The target is the nitrite reductase small subunit NirD from Bacillales.

Target sequence: MTTQQSAIYYPAGEIEEFLPQIGRVVEVKGQSLAVFRTSDGTIFAAENRSPHPKGGPLAEGMVSGYDLYDPLYDWKIDLNTGLVQAPDQGQVRMYPVKIENGQVWIAI

Starting nanobody, numbered sequentially along the chain: QLQLVESGGGLVQAGGSLRLSCTASGSVDIMGWFRQGPGKEREFVAYILWDGGITYYADSVKGRFTISRDNAKNTLYLQMNSLKSEDTAVYYCAAIDADDDDELVWGKGTRVTVSS

A model of the two together, with the target as the first chain:
Amino acid sequence: MTTQQSAIYYPAGEIEEFLPQIGRVVEVKGQSLAVFRTSDGTIFAAENRSPHPKGGPLAEGMVSGYDLYDPLYDWKIDLNTGLVQAPDQGQVRMYPVKIENGQVWIAI
Amino acid sequence: QLQLVESGGGLVQAGGSLRLSCTASGSVDIMGWFRQGPGKEREFVAYILWDGGITYYADSVKGRFTISRDNAKNTLYLQMNSLKSEDTAVYYCAAIDADDDDELVWGKGTRVTVSS
């Protein structure tokens, strides 16, 4: 097991509260997260800050497949890795997620 | 190349209504409207999923604007009611190309001016 075996998970809401293909802001231990649900139901949690030097919220992005489109800067982010895709560069911090009994949990 | 062409902008008095349209030249997935007011950054207005069943609105327009789509006409609509001067902006249609999942495409925009 990785270090996640000892990680502390915090409740982030019921799965039904997360609409497909768009994000929602979730506050966990005072930290603002952007949480996205893909069309196939996978939940990803990222820091709610664009990796662009100008910053800005990430939660208003659009999701298609496992790609997050940051509309402020036209950047494409791979939700599996948090990496900004070519031709741009950058990274968003991603947080582990699990779903138990319809409840979304996020590890900080 | 997927193209998006907006129309329906114009000059309108505060309290009035406008309906924007955006016609796509190809298959699209999620679609939305964004706007950029004078001296401001581009901001989100509304999203609609491909099946039209799920919509999502920015707080500033909720209850006043209605997004819809007609997949048979490959057209996105934004019905704007109870317009305010702060709604003055260039409105852009955006969509993810369903045939090329790697591309977010923007229209050229349609100008809406709300006068008092």
């Amino acid at each position: 097991m990785t270090t996640q075996q000892s990680a502390i998970y915090y409740p982030a809401g019921e799965i039904e509260e997360f609409l497909p293909q768009i994000g929602r802001v979730v506050e966990v231990k005072g930290q603002s997260l952007a949480v996205f649900r893909t069309s196939d139901g996978t939940i990803f949690a990222a820091e709610n800050r664009s990796p662009h030097p100008k910053g800005g919220p990430l939660a208003e992005g659009m999701v298609s497949g496992y790609d997050l489109y940051d509309p402020l800067y036209d950047w494409k982010i791979d939700l599996n890795t948090g990496l900004v895709q070519a031709p741009d560069q950058g990274q968003v911090r991603m947080y582990p997620v699990k779903i138990e009994n319809g409840q979304v949990w996020i590890a900080i | 190349q997927l193209q998006l062409v907006e129309s329906g902008g114009g000059l309108v008095q505060a309290g009035g209504s406008l309906r924007l349209s955006c016609t796509a030249s190809g298959s699209v997935d999620i679609m939305g409207w964004f706007r950029q007011g004078p001296g401001k950054e581009r901001e989100f207005v509304a999203y609609i999923l491909w099946d039209g069943g799920i919509t999502y609105y920015a707080d500033s327009v909720k209850g006043r604007f209605t997004i819809s789509r007609d997949n048979a006409k490959n057209t996105l609509y934004l019905q704007m009611n109870s317009l305010k001067s702060e709604d003055t902006a260039v409105y852009y249609c955006a969509a993810i190309d369903a045939d090329d999942d790697d591309e977010l495409v923007w229209g050229k925009g349609t100008r809406v001016t709300v006068s008092s």

All structures and binding effects described here are computed predictions, not measurements.

## Round 1: Asp102Ile

How does Asp102Ile, in the binder's CDR3 loop, look for binding? Very poor: predicted binding deteriorates sharply. Asp102 forms a salt bridge with target Lys76, although it also lies near the like charge of target Asp67. With isoleucine, the binder finds no reliable pose, suggesting that the bridge is worth more than relief from repulsion. The starting design remains the parent sequence.

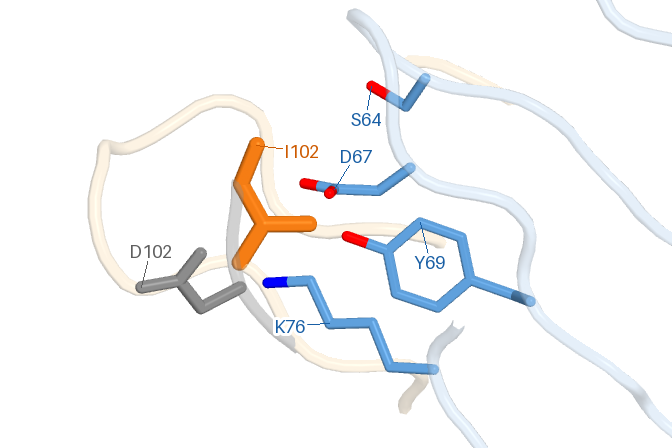
Asp102Ile overlaid on the parent pose near target Asp67 and Lys76, with the old side chain gray, the new orange and target residues blue. Throughout, dashed lines are the polar contacts of just the one model drawn; only those that persist from model to model count as bonds in the text.

## Round 2: Glu103Ala

Does Glu103Ala make the nanobody bind better? No, predicted binding stays about the same. Both side chains only graze target Tyr69, so this CDR3 charge seems dispensable. The parent sequence keeps its glutamate.

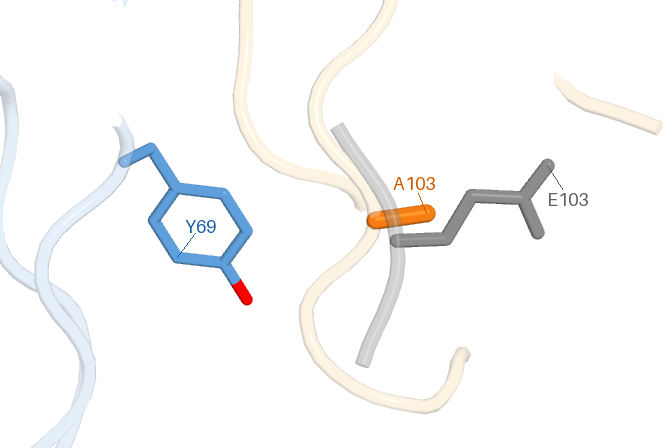
Glu103Ala beside target Tyr69.

## Round 3: Ile30Thr and Tyr47Arg

Where does the Ile30Thr and Tyr47Arg variant stand relative to the parent sequence? Far behind in predicted binding. Ile30, in CDR1, rests against target Gln21 and Met62. Tyr47, bordering CDR2, covers target Ile22 and Met62 and hydrogen bonds to the backbone of target Glu60. The variant cannot be placed confidently and is dropped. Polar and charged replacements probably suit this hydrophobic patch badly.

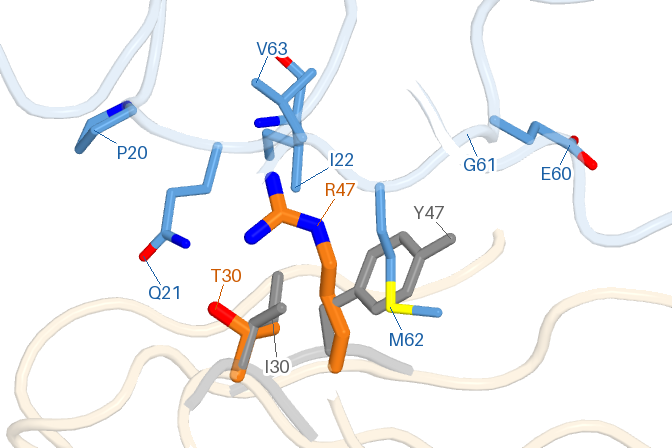
Ile30Thr and Tyr47Arg overlaid on the parent pose near target Gln21, Ile22, Glu60 and Met62.

## Round 4: Asp102Glu and Leu104Trp

Do Asp102Glu and Leu104Trp weaken or strengthen the binder's grip? They greatly weaken the modelled grip, and neither is kept. In the parent's CDR3, Asp102 pairs with target Lys76 while Leu104 lies against target Met62 and Tyr69. Charge and hydrophobicity are preserved, yet no convincing pose emerges, perhaps because one or both larger side chains do not fit.

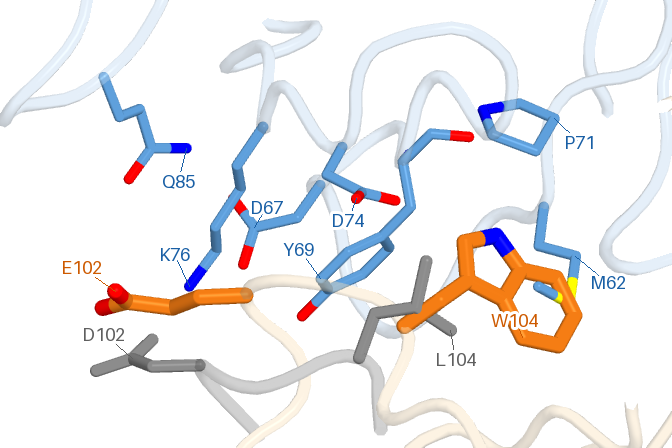
Asp102Glu and Leu104Trp overlaid on the parent pose near target Met62, Tyr69 and Lys76.

## Round 5: Leu49Ile, Tyr56Asn and Asp101Lys

After Leu49Ile, Tyr56Asn and Asp101Lys, does binding go down? No, it is predicted to go up, and all three mutations enter the parent sequence. In CDR2, residue 49 shifts from target Pro20 to Gln21 and Ile22. Just past that loop, residue 56 gives up target Leu19 but retains Ile22.

In CDR3, Asp101 only brushes target Tyr69 and Lys76, whereas Lys101 makes backbone hydrogen bonds to both and also bonds to target Ser64. Binder Leu104 gains target Pro71, and binder Asp102 escapes target Asp67. A lysine may help this very acidic loop settle, though the three mutations share the credit.

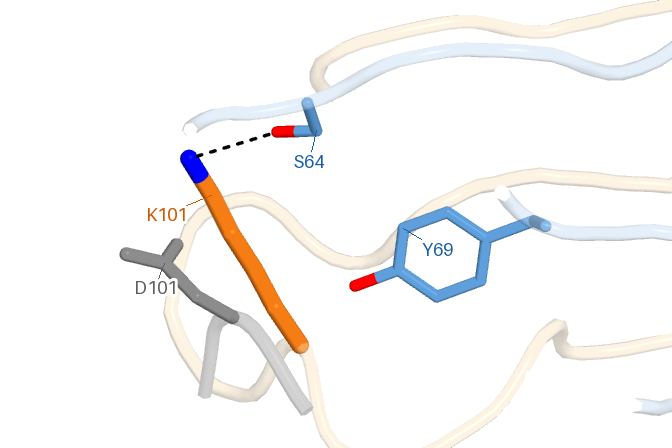
Asp101Lys with target Ser64 and Tyr69.

## Round 6: Ile30Asn

Can the Ile30Asn variant out-bind the parent sequence? No, it is predicted to fall far short. Isoleucine nestles against target Gln21 and Met62, while asparagine leaves the binder without a dependable pose. This single mutation suggests that position 30 needs a nonpolar side chain, and Ile30 stays.

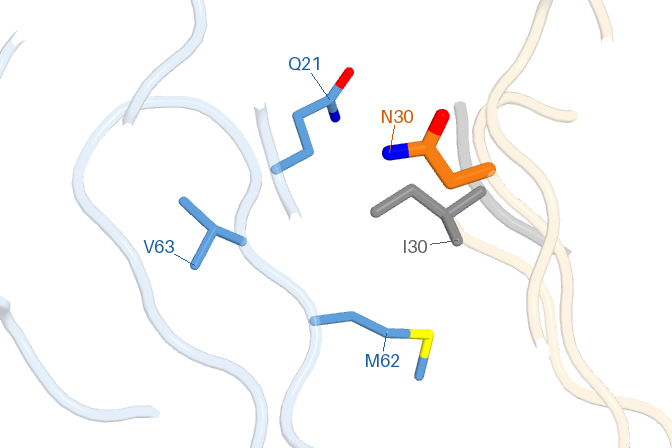
Ile30Asn overlaid on the parent pose near target Gln21 and Met62.

## Round 7: Leu104Gly

How does Leu104Gly look for binding? Poor, with a large predicted loss. Leu104 spans target Met62, Tyr69 and Pro71, and without it the binder's placement becomes uncertain. Glycine removes that hydrophobic surface and may also loosen CDR3. The leucine is retained.

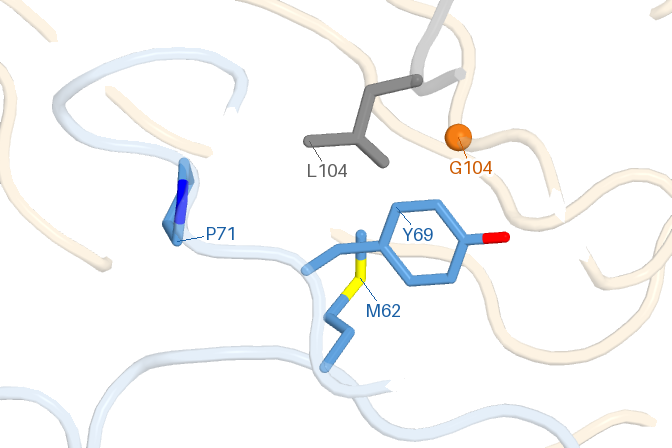
Leu104Gly facing target Met62, Tyr69 and Pro71.

## Round 8: Met31Val

Does Met31Val make the nanobody bind better? Yes, computed binding rises substantially, and Val31 joins the parent sequence. Neither side chain at this position at the end of CDR1 contacts the target steadily. Binder Ile54 gains contact with target Ile22, but that hardly explains so large a change. Valine may act indirectly by supporting the binding loops.

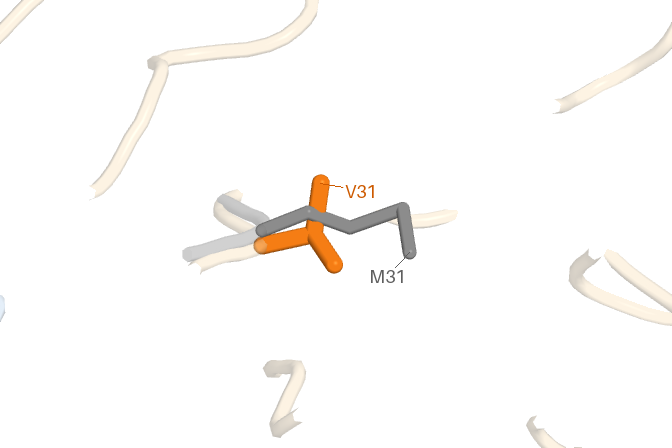
Met31Val, with no target residue close enough to draw.

## Round 9: Tyr47Lys, Ile49Leu and Ile96Ser

Where do Tyr47Lys, Ile49Leu and Ile96Ser leave the binder? Far behind the parent sequence in predicted binding, so none is adopted. Tyr47 covers target Ile22 and Met62 and now bonds to the backbone of target Gly61. Ile49 meets target Gln21 and Ile22, and Ile96 in CDR3 meets target Ser64 and Tyr69. The variant has no trustworthy pose, plausibly because too much hydrophobic packing is lost.

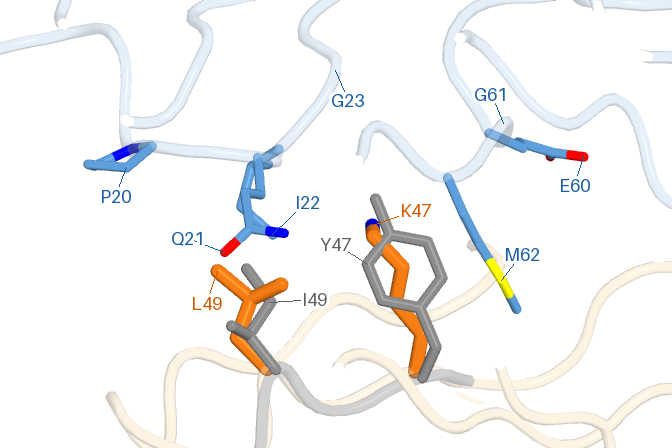
Tyr47Lys and Ile49Leu overlaid on the parent pose near target Gln21, Ile22, Gly61 and Met62.

## Round 10: Ile49Leu and Asn56Tyr

Do Ile49Leu and Asn56Tyr, which restore two starting residues, weaken or strengthen the grip? They markedly weaken the predicted grip and are discarded. Leu49 slips from target Gln21 and Ile22 back to Pro20, and Tyr56 loses the asparagine's contact with target Ile22. Binder Ile30, Tyr47 and Ile54 also lose their respective links to target Gln21, Gly61 and Ile22. As a pair, Ile49 and Asn56 appear to matter even with Lys101 present.

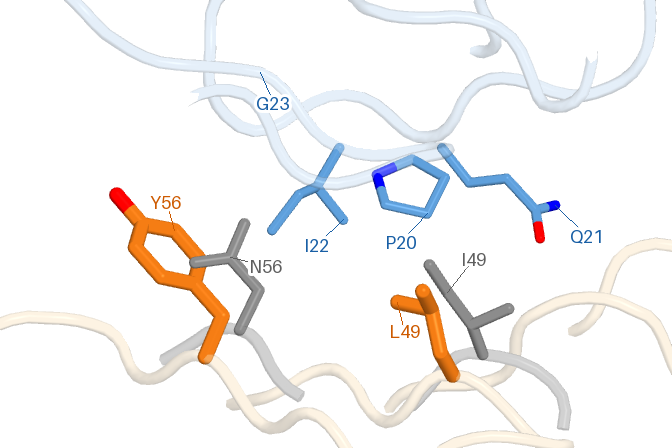
Ile49Leu and Asn56Tyr near target Pro20, Gln21 and Ile22.

## Round 11: Asp29Glu and Gly52Thr

After Asp29Glu and Gly52Thr, does binding drop? No, modelled binding improves, and both mutations are carried forward. Glu29 in CDR1 keeps the aspartate's hydrogen bonds to target Gln21 and Ser64. Position 52 in CDR2 has no lasting target contact either way, and binder Lys101 loses its bond to target Ser64. The contacts do not explain the gain.

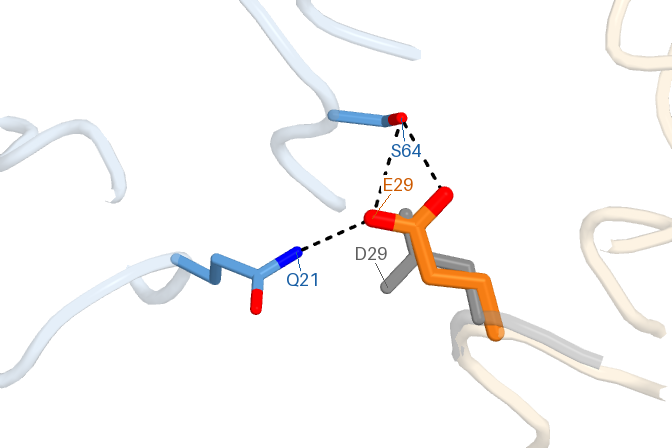
Asp29Glu with target Gln21 and Ser64.

## Round 12: Ile96Trp

Can the Ile96Trp variant out-bind the parent sequence? No, its expected binding is far weaker. Ile96 now sits against target Met62 and Tyr69, and tryptophan yields no credible pose. Its double ring is probably too bulky for the space, so isoleucine remains.

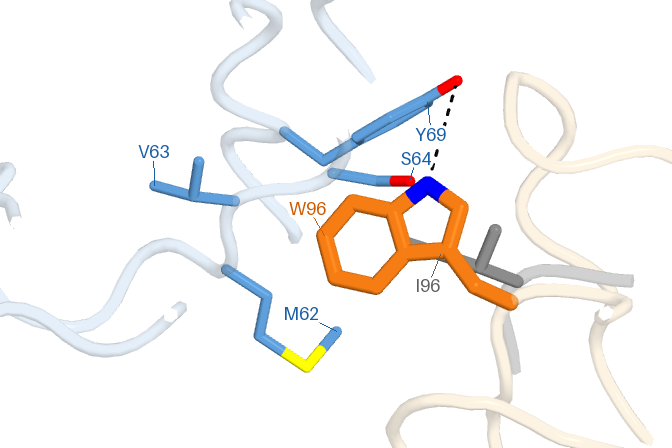
Ile96Trp near target Met62, Ser64 and Tyr69.

## Round 13: Ala94Val

How does Ala94Val, at the base of CDR3, look for binding? Promising: predicted binding improves, and the parent sequence takes it up. Both residues only skim target Met62, but Phe34 in the binder's framework trades target Met62 for Leu72. The added bulk may help by adjusting neighboring side chains.

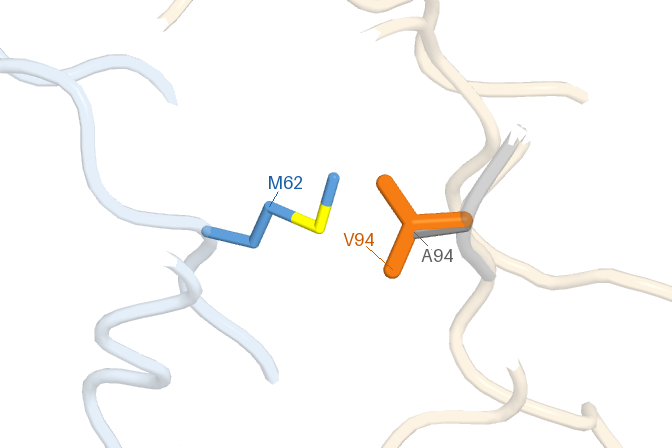
Ala94Val beside target Met62.

## Round 14: Ile30Met and Asn56Ser

Do Ile30Met and Asn56Ser make the nanobody bind better? No, it is predicted to bind worse, and both are set aside. Residue 30 still meets target Met62, and residue 56 still meets target Ile22. Binder Val94, Ile96 and Lys101 gain contacts, but binder Tyr47 loses its bond to target Gly61. Binder Glu41 and Trp106 also lose packing against target Lys54 and Asp74, respectively. These losses may outweigh the gains.

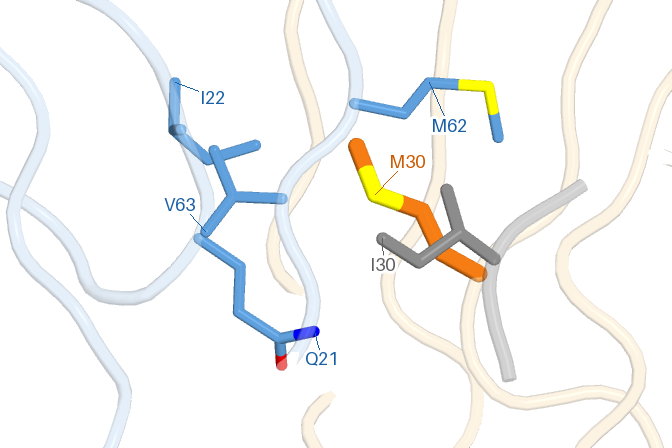
Ile30Met near target Gln21, Ile22 and Met62.

## Round 15: Ile30Leu, Tyr47Gln and Val94Ile

Where does the variant with Ile30Leu, Tyr47Gln and Val94Ile stand? Its computed binding is far behind that of the parent sequence, which is kept. Leu30 preserves contact with target Met62, and Ile94 remains marginal. Gln47, however, scarcely reaches target Ile22, Gly61 and Met62, and the tyrosine's hydrogen bond disappears. That is the likeliest cause, although it is not tested alone.

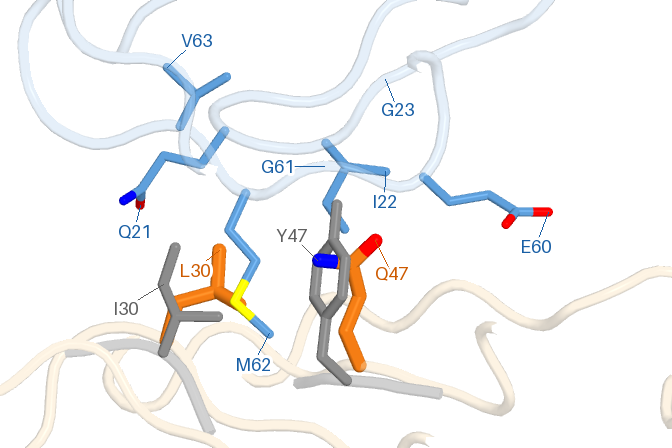
Tyr47Gln and Ile30Leu near target Ile22, Gly61 and Met62.

## Round 16: Ile30Leu, Gly32Ala and Tyr47Phe

Do Ile30Leu, Gly32Ala and Tyr47Phe loosen or tighten the grip? The prediction is a much looser grip, so none is retained. Leu30 still meets target Met62, and framework residue 32 now presses on it where glycine only brushes it. Phe47 covers target Ile22 and Met62 but, lacking a hydroxyl, loses the bond to target Gly61. That bond may be important, though Ile30Leu or crowding by Ala32 could also be responsible.

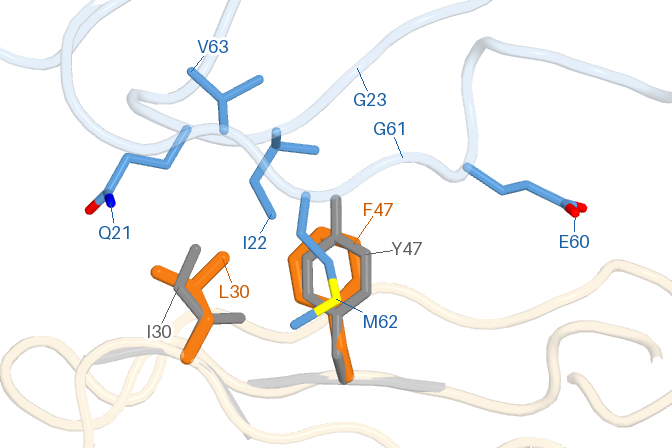
Tyr47Phe and Ile30Leu near target Ile22, Gly61 and Met62.

## Round 17: Asn56Asp

After Asn56Asp, does binding go down? Yes, predicted binding declines, and Asn56 stays. Both side chains rest on target Ile22, so the contacts offer no explanation. A negative charge may be costly beside that hydrophobic residue and near target Glu60.

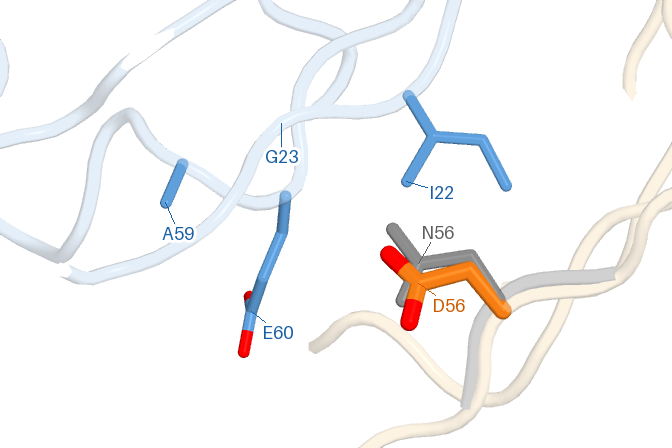
Asn56Asp near target Ile22 and Glu60.

## Round 18: Lys101Arg

Can the Lys101Arg variant out-bind the parent sequence? No, the prediction is a tie, and lysine is kept. Arginine preserves the backbone hydrogen bonds to target Tyr69 and Lys76 and adds bonds and packing at target Ser64, while binder Glu41 loses packing against target Lys54. Extra contact with that serine seems to bring little net benefit.

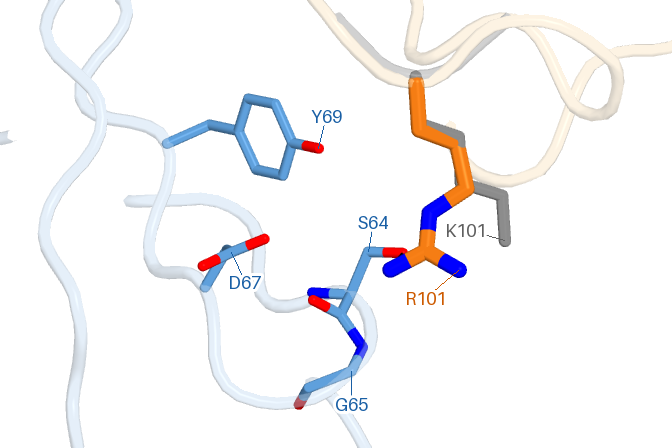
Lys101Arg near target Ser64 and Tyr69.

## Round 19: Glu29Leu

How does Glu29Leu look for binding? Poor: modelled binding deteriorates, and Glu29 remains. Glutamate hydrogen bonds to target Gln21 and Ser64, whereas leucine only grazes the serine. These polar partners probably call for a polar side chain.

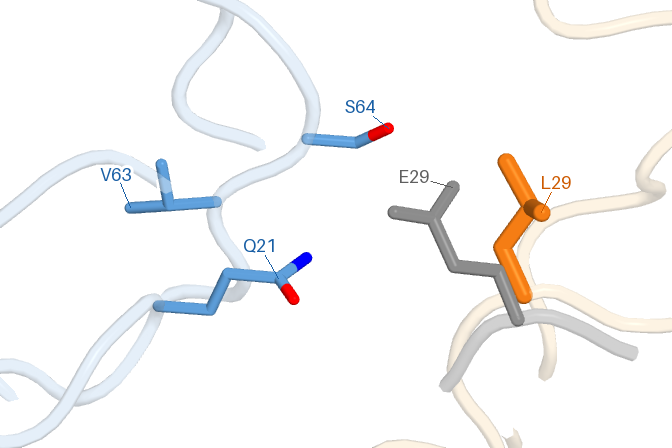
Glu29Leu near target Gln21 and Ser64.

## What NirD wants from a binder

The best design is the one from round 13, which is predicted to bind far better than the start and has a confidently modelled interface. It carries Asp29Glu, Met31Val, Leu49Ile, Gly52Thr, Tyr56Asn, Ala94Val and Asp101Lys.

Final sequence: QLQLVESGGGLVQAGGSLRLSCTASGSVEIVGWFRQGPGKEREFVAYIIWDTGITNYADSVKGRFTISRDNAKNTLYLQMNSLKSEDTAVYYCVAIDADDKDELVWGKGTRVTVSS

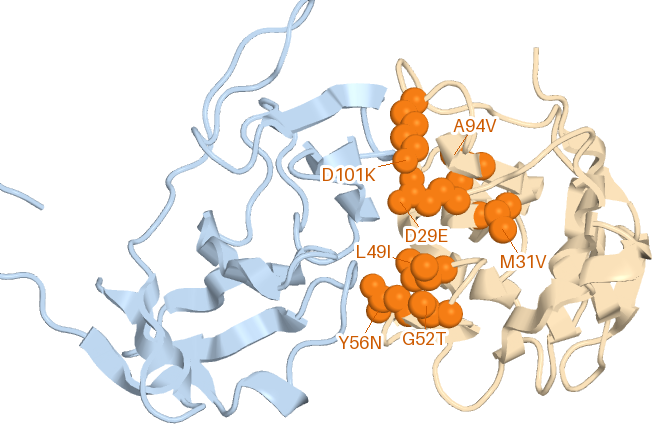
The final complex, with the target pale blue, the binder pale orange and side chains that differ from the start as orange spheres.

The predictions favor closely fitted hydrophobic cover for target Ile22, Met62, Tyr69 and Pro71. The binder supplies it with medium-sized aliphatic side chains at Ile30, Ile49, Ile54, Ile96 and Leu104, and with Tyr47, whose ring comes with a hydrogen bond to the target's backbone. Neutral Asn56 suits the edge of this patch. Valines at binder positions 31 and 94 are favored despite little direct contact.

Around that center, the predictions favor polar partners on the binder: a hydrogen bond acceptor such as Glu29, lysine or arginine at 101, and aspartate at 102 beside target Lys76. The binder's framework residues Phe34, Glu41, Arg42, Phe44 and Trp106 complete the interface, including salt bridges to target Lys54 and Asp74, but no round tests them.

The predictions argue against a polar residue at binder position 30, great bulk at 96, glycine at 104, a negative charge at 56, and hydrophobic replacements at 29 or 102. Every variant lacking Tyr47 is also predicted to bind far worse, though each carries other mutations as well.